Student: An arginine juts from a helix in the middle of this site. What surrounds it?

Tutor: Leucines and a threonine on the same helix, with a loop at either end. The target is a universal stress protein from Oxalobacteraceae, and the binder is a helical minibinder of 63 residues. Every structure and binding outcome here is computed, with no experiment behind it.

Student: So these are the starting sequences.

Target: MSYKKILLPTDGSEIGSAAALAGIRFAAEQGAEAIGLFVAPPYEYATSDNLPDDVPTEEEYEASMRRKGKSYFAHLHDTAAGSGLKFTAVVTFAKSTPQAILDAAEENRCDLIFMGSHGRGGRNQALLGNVTLRVLTACRMPVLVHRTQARQNERATEE

Binder: MTYEELKQAVDELQIAKNNGDLERMREILFRIIDAMEETDDPDLYVAMNLEAIAWLMILHAMQ

Co-folded model of the target and the binder:
Amino acid sequence: MSYKKILLPTDGSEIGSAAALAGIRFAAEQGAEAIGLFVAPPYEYATSDNLPDDVPTEEEYEASMRRKGKSYFAHLHDTAAGSGLKFTAVVTFAKSTPQAILDAAEENRCDLIFMGSHGRGGRNQALLGNVTLRVLTACRMPVLVHRTQARQNERATEE
Amino acid sequence: MTYEELKQAVDELQIAKNNGDLERMREILFRIIDAMEETDDPDLYVAMNLEAIAWLMILHAMQ
């Protein structure tokens, strides 16, 4: 068995979610554990005299982001339970998503990062998104990049 | 970053590779990635993305 603990970053995008789901299945096949990670922006108190609706407390903001993470992780939890995989979900708050991914992998003693080729807001012309490029450039552990294409070829599984 | 600046960065990558200086290669790669985030020129953006990927593969092959 090659891998024991796999980090699965997700940002809730279609590409990121598909990659995390594929990572769940991969981890189950390896007999590994999986750590799901959602990186949220840190709470920033803005000067907001003219912003009547956007001044949550830090606690309200973080609770909102944890609910968003829970929503992103829900399908992963269901899939993990179905295959008996130990899956732990983590929400972290950081300015740098690539650094948060690297830090989470180290803190959880992961031996693989399994991530999508792109995330939220990537340009469609890029082969790899900026977060993925930065993780690949800095990381010294194996990184598996899952490429999810919206391709409608090979309709072998069409019901 | 201009096309000439990208060409210079690639030349610097080649020098760093020849010296076996992996940390220098990472620094230059981050510079290209930063420039991708700021450019509005789609042809230059694609060129930067492709160069970053190619040199990432070279970097990983060296470790």

How do they meet?

Tutor: The binder's helix 2 lies along that arginine, the target's R134, and its neighbors L133 and T137. Helix 3 runs from the target's R123–L128 loop to its L136. Each design mutates the best binder so far, which we call the template.

Student: What does D34→S do in helix 2?

Tutor: Predicted binding is about the same, so the template stays. The binder's D34 forms a salt bridge with the target's R134, which neutral serine cannot do. The mutant has no reliable pose, so it is unclear why that costs so little.

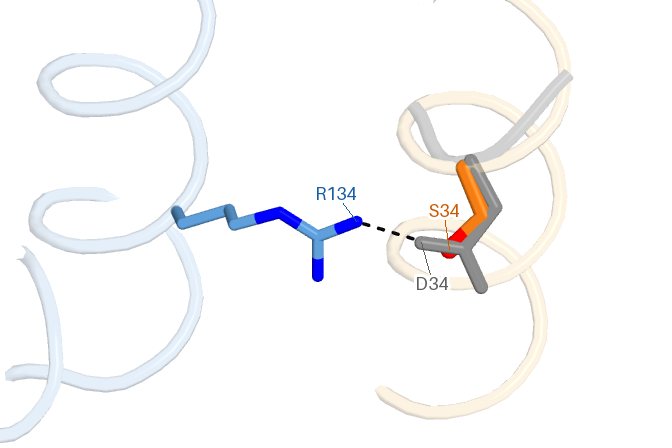
D34→S beside the target's R134, with the old side chain gray, the new one orange and target residues blue. In every panel, a dashed line is a polar contact in that particular model; the text goes by what most predictions agree on, which may be fewer bonds.

Student: And H60→R, near the end of helix 3?

Tutor: It is predicted to bind more tightly and becomes the template. Histidine rests on the target's L136 and hydrogen-bonds to its backbone. Arginine keeps both contacts and also bonds to the backbone of the target's C139 and M141, although the binder's L56 leaves the target's T137. A longer hydrogen-bond donor probably reaches this loop better.

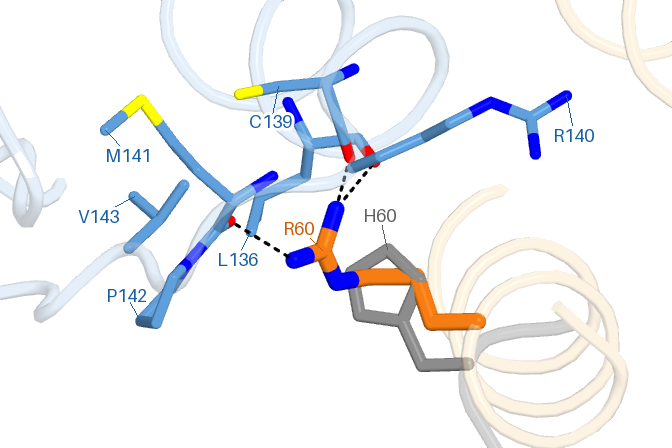
H60→R with the target's L136 and C139 through V143.

Student: What about L29→F/E37→R, both in helix 2?

Tutor: The pair is predicted to bind far more weakly and is dropped. In the template, leucine sits against the target's T137, while glutamate hydrogen-bonds to the target's N130 and pairs with its R134. Phenylalanine might crowd the threonine and arginine might repel R134, but no dependable pose emerges, and the effects cannot be separated.

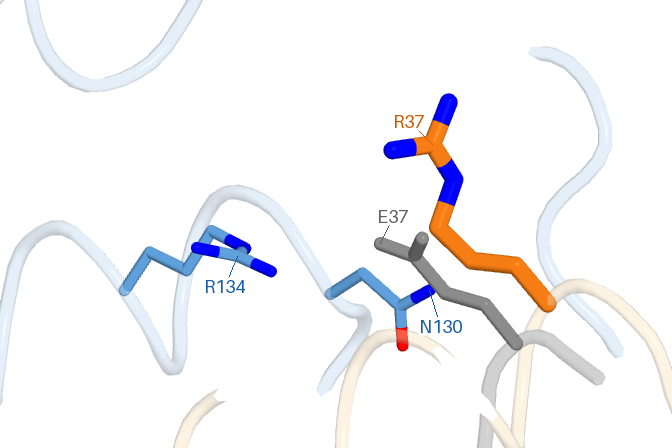
E37→R with the target's N130 and R134.

Student: How does Y3→R/V46→E fare?

Tutor: This design is predicted to bind more tightly, and both mutations carry forward. Position 3, in helix 1, has no lasting target contact either way. In helix 3, valine leans on the target's Q125, whereas glutamate only grazes it, and the binder's P42 and Y45 now meet that glutamine. These shifts do not clearly explain the gain or assign it to either mutation.

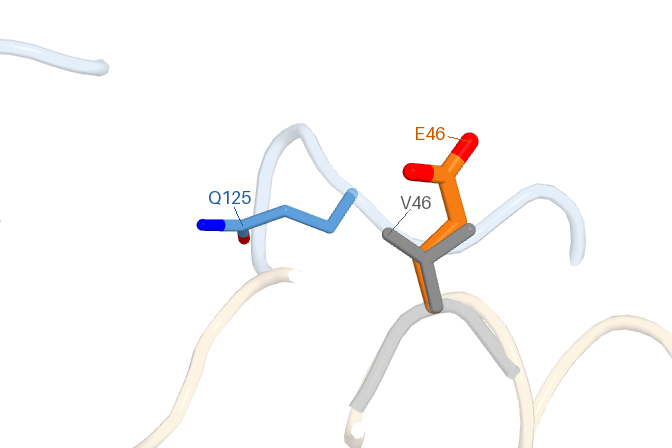
V46→E beside the target's Q125.

Student: Suppose we make I33→E/P42→L.

Tutor: Then it is predicted to bind more weakly, and the template stands. In helix 2, isoleucine covers the target's L133 and R134. Glutamate still does, and adds hydrogen bonds to the target's T137 and, through its own backbone, N130. Leucine, early in helix 3, loosens proline's contact with the target's Q125, and the binder's Q63 loses a bond to the target's C139 backbone. Burying a charge may cost more than the new bonds repay, though either mutation could be responsible.

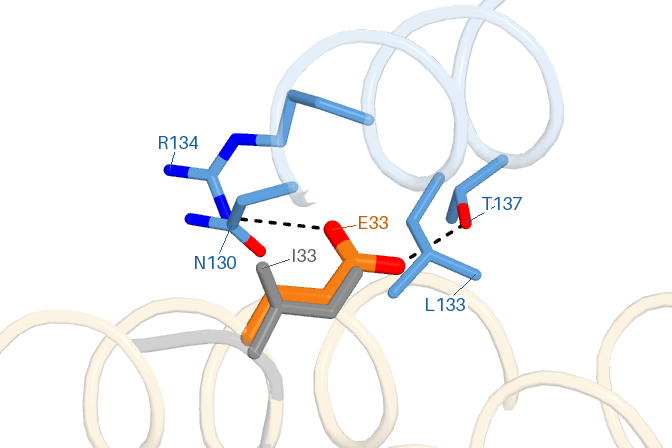
I33→E among the target's N130, L133, R134 and T137.

Student: And F30→I/P42→L?

Tutor: It is expected to bind far more weakly, so neither is kept. The phenylalanine in helix 2 spans the target's R134, T137 and A138, but isoleucine reaches only T137. Leucine here preserves proline's contact with the target's Q125. Lost ring coverage is a plausible cause, though the pair does not isolate it.

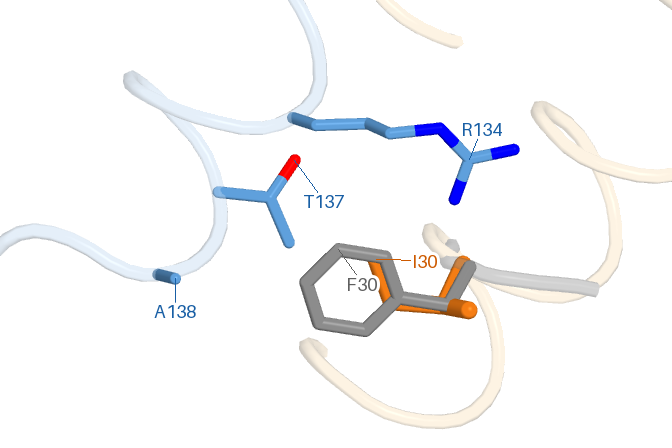
F30→I with the target's R134, T137 and A138.

Student: What happens with L29→Q alone?

Tutor: The design is predicted to bind more weakly and is set aside. Glutamine touches the target's T137 as leucine does, while the binder's L56 shifts from the target's L133 to T137. A polar amide is probably a poorer partner for threonine's methyl group.

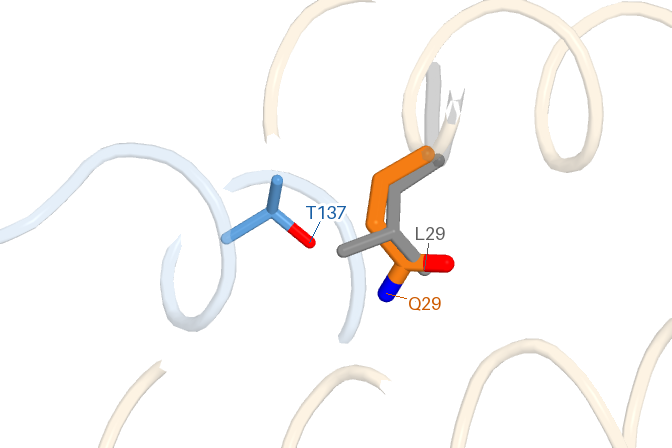
L29→Q against the target's T137.

Student: How about E23→Y/E37→R?

Tutor: Far weaker binding is predicted, and the template is unchanged. Tyrosine, in helix 2, gives up glutamate's salt bridge to the target's R140 and finds no stable partner. Arginine keeps the hydrogen bond to the target's N130 but loses the bridge to its R134. Removing acids opposite these arginines likely hurts, in shares we cannot tell.

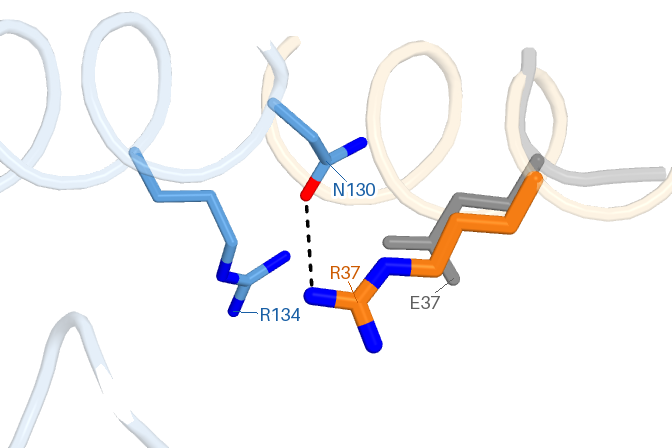
E37→R near the target's N130 and R134.

Student: What comes of R26→Y/I53→L?

Tutor: It is predicted to bind much more weakly and is discarded. The template's R26, in helix 2, lies on the target's T137 and hydrogen-bonds to its backbone, despite the like charge of the target's R140 nearby. Its I53, in helix 3, meets the target's L127 and L128. The mutant's pose is too uncertain to show what fails.

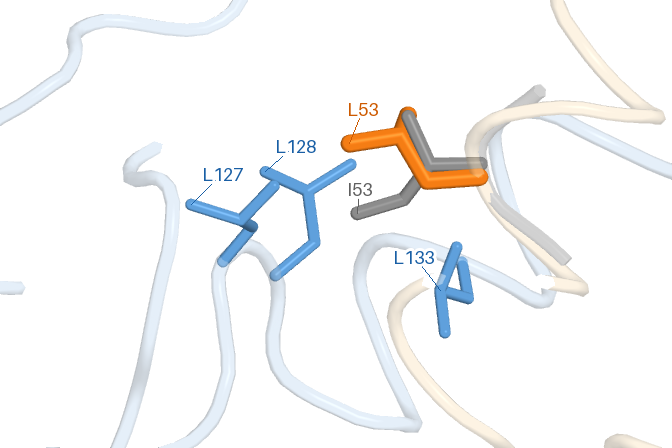
I53→L with the target's L127, L128 and L133.

Student: And L29→G?

Tutor: That is predicted to bind far more weakly, so leucine stays. Glycine has no side chain to lay on the target's T137, and the binder's L56 also loses the target's L133. Glycine tends to destabilize helices too. Together with the glutamine result, this suggests the position needs nonpolar bulk.

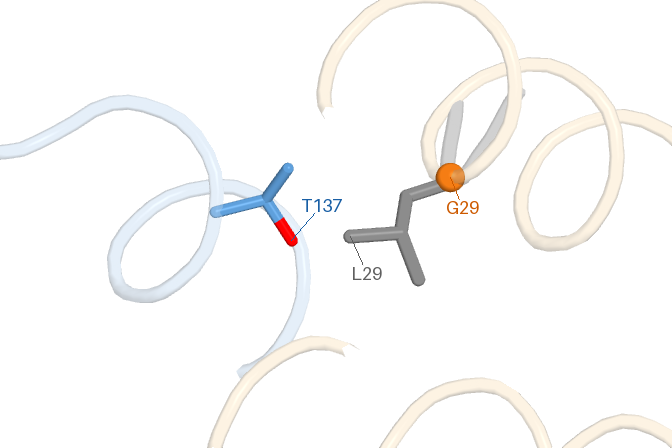
L29→G opposite the target's T137.

Student: What does L56→A do in helix 3?

Tutor: It is predicted to bind more tightly, giving a new template. Leucine contacts the target's L133 and L136, whereas alanine merely brushes its T137. The binder's A52 and I53 now reach L133, though its Q63 loses the bond to the target's C139. The smaller side chain may let the helix settle closer.

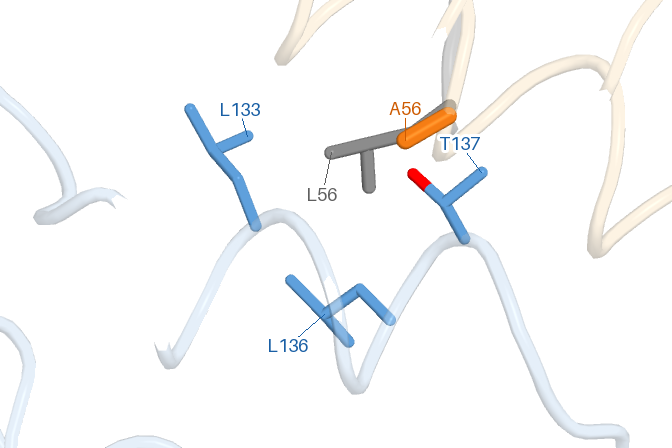
L56→A with the target's L133, L136 and T137.

Student: And P42→E/I53→T, in the same helix?

Tutor: Tighter binding is predicted, and both join the template. Glutamate only skims the target's R123 and Q125, while the binder's E46 takes up the Q125 contact that proline held. Threonine keeps isoleucine's contacts with the target's L127 and L128 but releases its L133. An acid near R123 might help, as might a smaller branched side chain, but neither is tested alone.

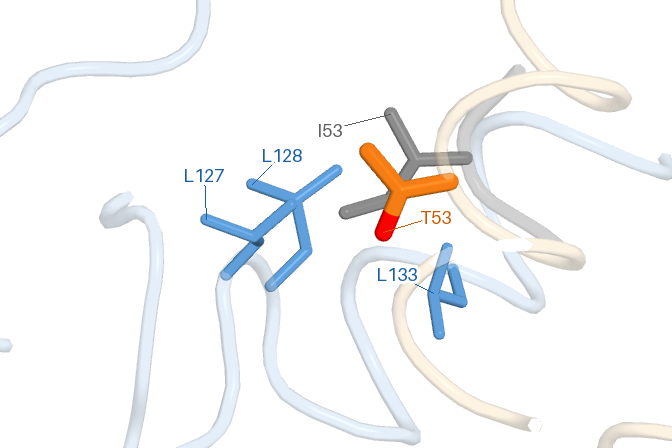
I53→T with the target's L127, L128 and L133.

Student: Does E4→G change anything?

Tutor: Predicted binding is essentially unchanged, and it is not adopted. Neither residue makes lasting contact with the target from this spot in helix 1, which may be why.

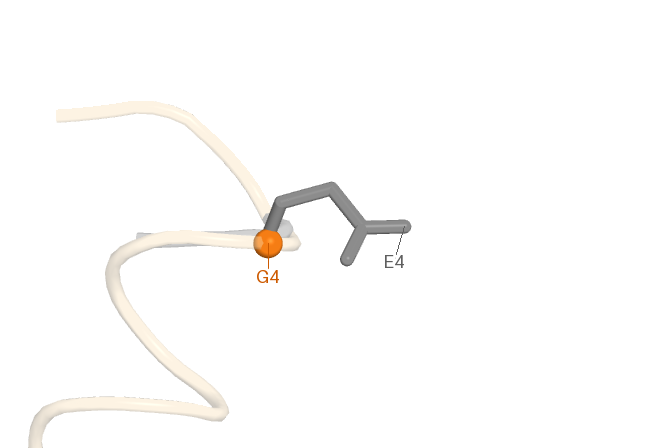
E4→G, with no target residue near enough to draw.

Student: What about L44→F/M57→Y in helix 3?

Tutor: The pair is predicted to bind far more weakly and is left behind. In the template, leucine has no stable target contact and methionine grazes the target's L128 and L136. The mutant docks differently: phenylalanine meets the target's R120, and tyrosine rests on the target's P52 and D54 and bonds to its D53 backbone. These contacts belong to another pose, so they are no addition to the original interface.

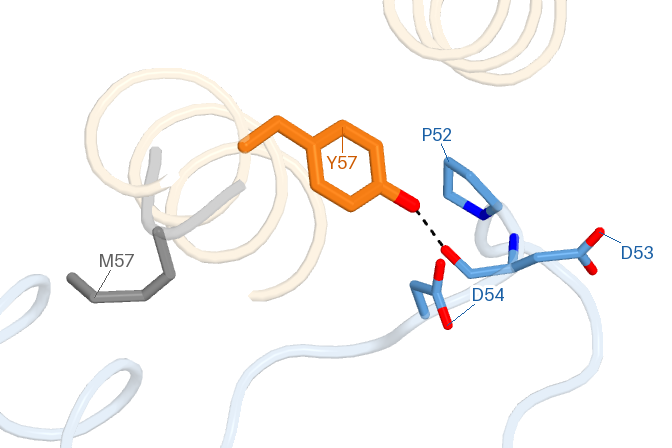
M57→Y with the target's P52, D53 and D54, the old binder overlaid on the new pose.

Student: How does E42→K/Y45→K turn out?

Tutor: It is predicted to bind more weakly, so the template holds. The tyrosine in helix 3 lies against the target's R123 and A126, and lysine loses both. At the binder's position 42, lysine grazes the target's Q125 but no longer R123. Lost ring packing, added positive charge near that arginine, or both could explain it.

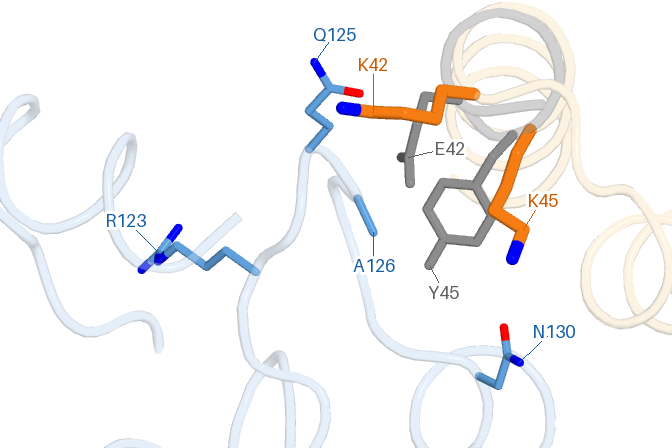
E42→K and Y45→K with the target's R123, Q125, A126 and N130.

Student: And F30→Q by itself?

Tutor: Weaker binding is predicted, and phenylalanine remains. Glutamine hydrogen-bonds to the target's R134 and touches its T137, but no longer lies across R134 and A138. The binder's E37 also loses its bond to the target's N130. As with isoleucine, the ring's broad face seems hard to replace.

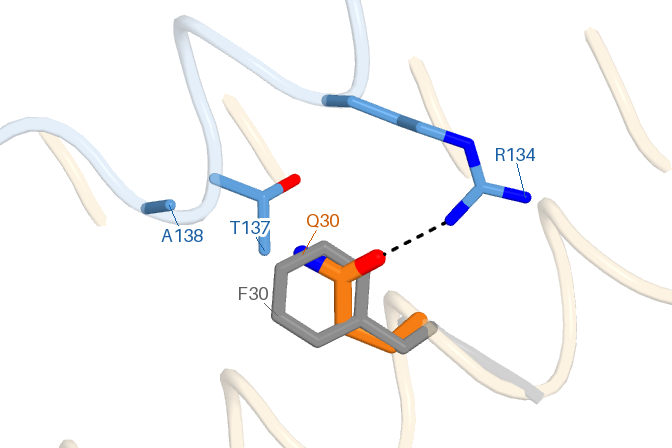
F30→Q with the target's R134, T137 and A138.

Student: What does L50→I do?

Tutor: It makes no clear difference to predicted binding and is not kept. Both isomers make only glancing contact with the target's L127 from helix 3, so their branching probably matters little.

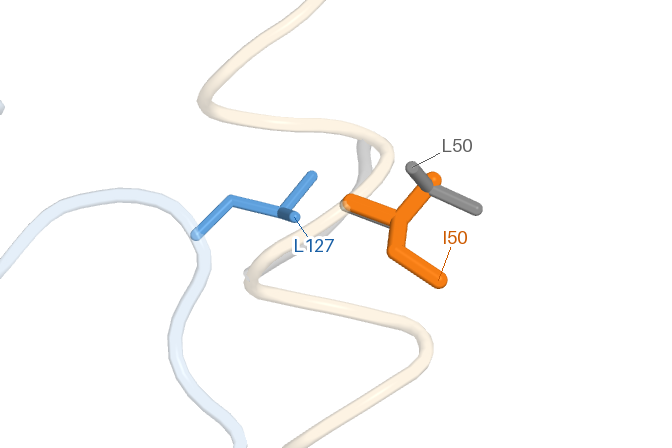
L50→I beside the target's L127.

Student: And R60→Q?

Tutor: The prediction is about level, so arginine stays. Glutamine keeps the hydrogen bonds to the backbone of the target's L136 and C139, while losing the target's M141 and V143. Reaching C139, which histidine does not do, may matter more than carrying a charge.

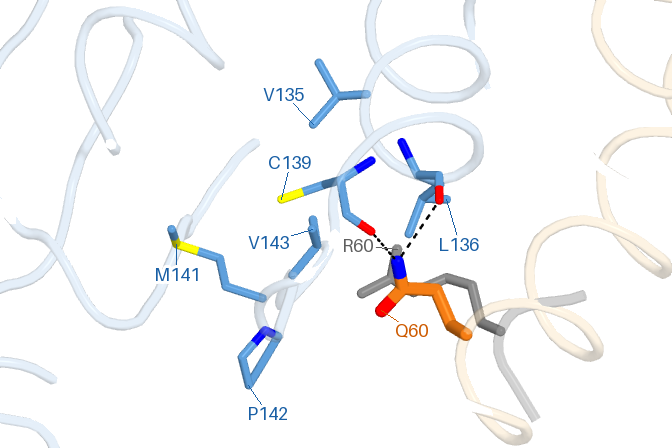
R60→Q with the target's V135, L136, C139, M141, P142 and V143.

Student: What about L6→F/A54→K?

Tutor: Predicted binding again hardly moves, and the template is retained. These positions, in helices 1 and 3, have no persistent target contact before or after, which fits the result.

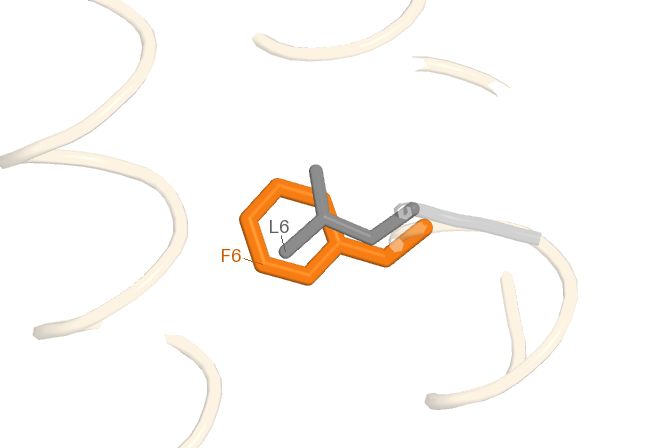
L6→F, with no target residue close enough to show.

Student: Which design is best overall?

Tutor: The one carrying Y3→R/P42→E/V46→E/I53→T/L56→A/H60→R. It is predicted to bind far more tightly than the start, and its modelled interface is confident.

Final binder: MTREELKQAVDELQIAKNNGDLERMREILFRIIDAMEETDDEDLYEAMNLEATAWAMILRAMQ

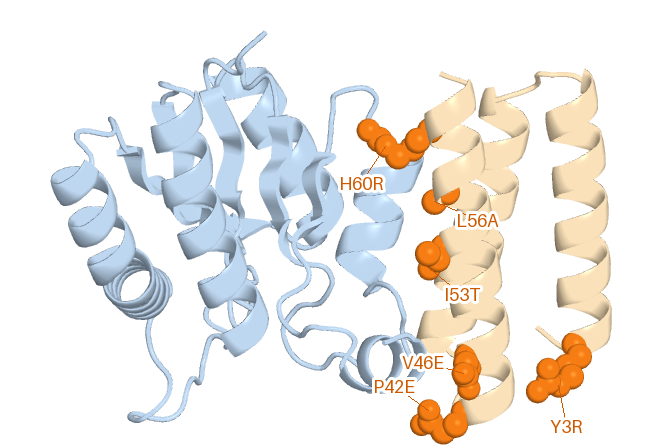
The final complex, with the target pale blue, the binder pale orange and side chains that differ from the start as orange spheres.

Student: So what does this target want from a binder?

Tutor: The predictions favor nonpolar cover for the target's L133, R134, T137 and A138, supplied by the binder's L29, F30 and I33. Single mutations support the leucine and the aromatic ring most directly. Around that patch, they favor the binder's acids E23 and E37 facing the target's R140 and R134, though this evidence comes from pairs, and the binder's D34 appears replaceable.

On helix 3, they favor a small residue at 56 and a long hydrogen-bond donor at 60, arginine or glutamine, reaching the target's L136 and C139 backbone. The binder's Y45, N49 and T53 hold the target's R123–L128 loop, while its R26 bonds to the target's T137 backbone. None of those four is mutated alone, so their roles are less certain.

The predictions argue against glycine or glutamine at the binder's 29 and against losing the ring at its 30. More tentatively, they disfavor a charge at 33, positive residues at 37, 42 and 45, and paired aromatics at 44 and 57. An extra hydrogen bond, in these models, does not reliably make up for lost nonpolar cover.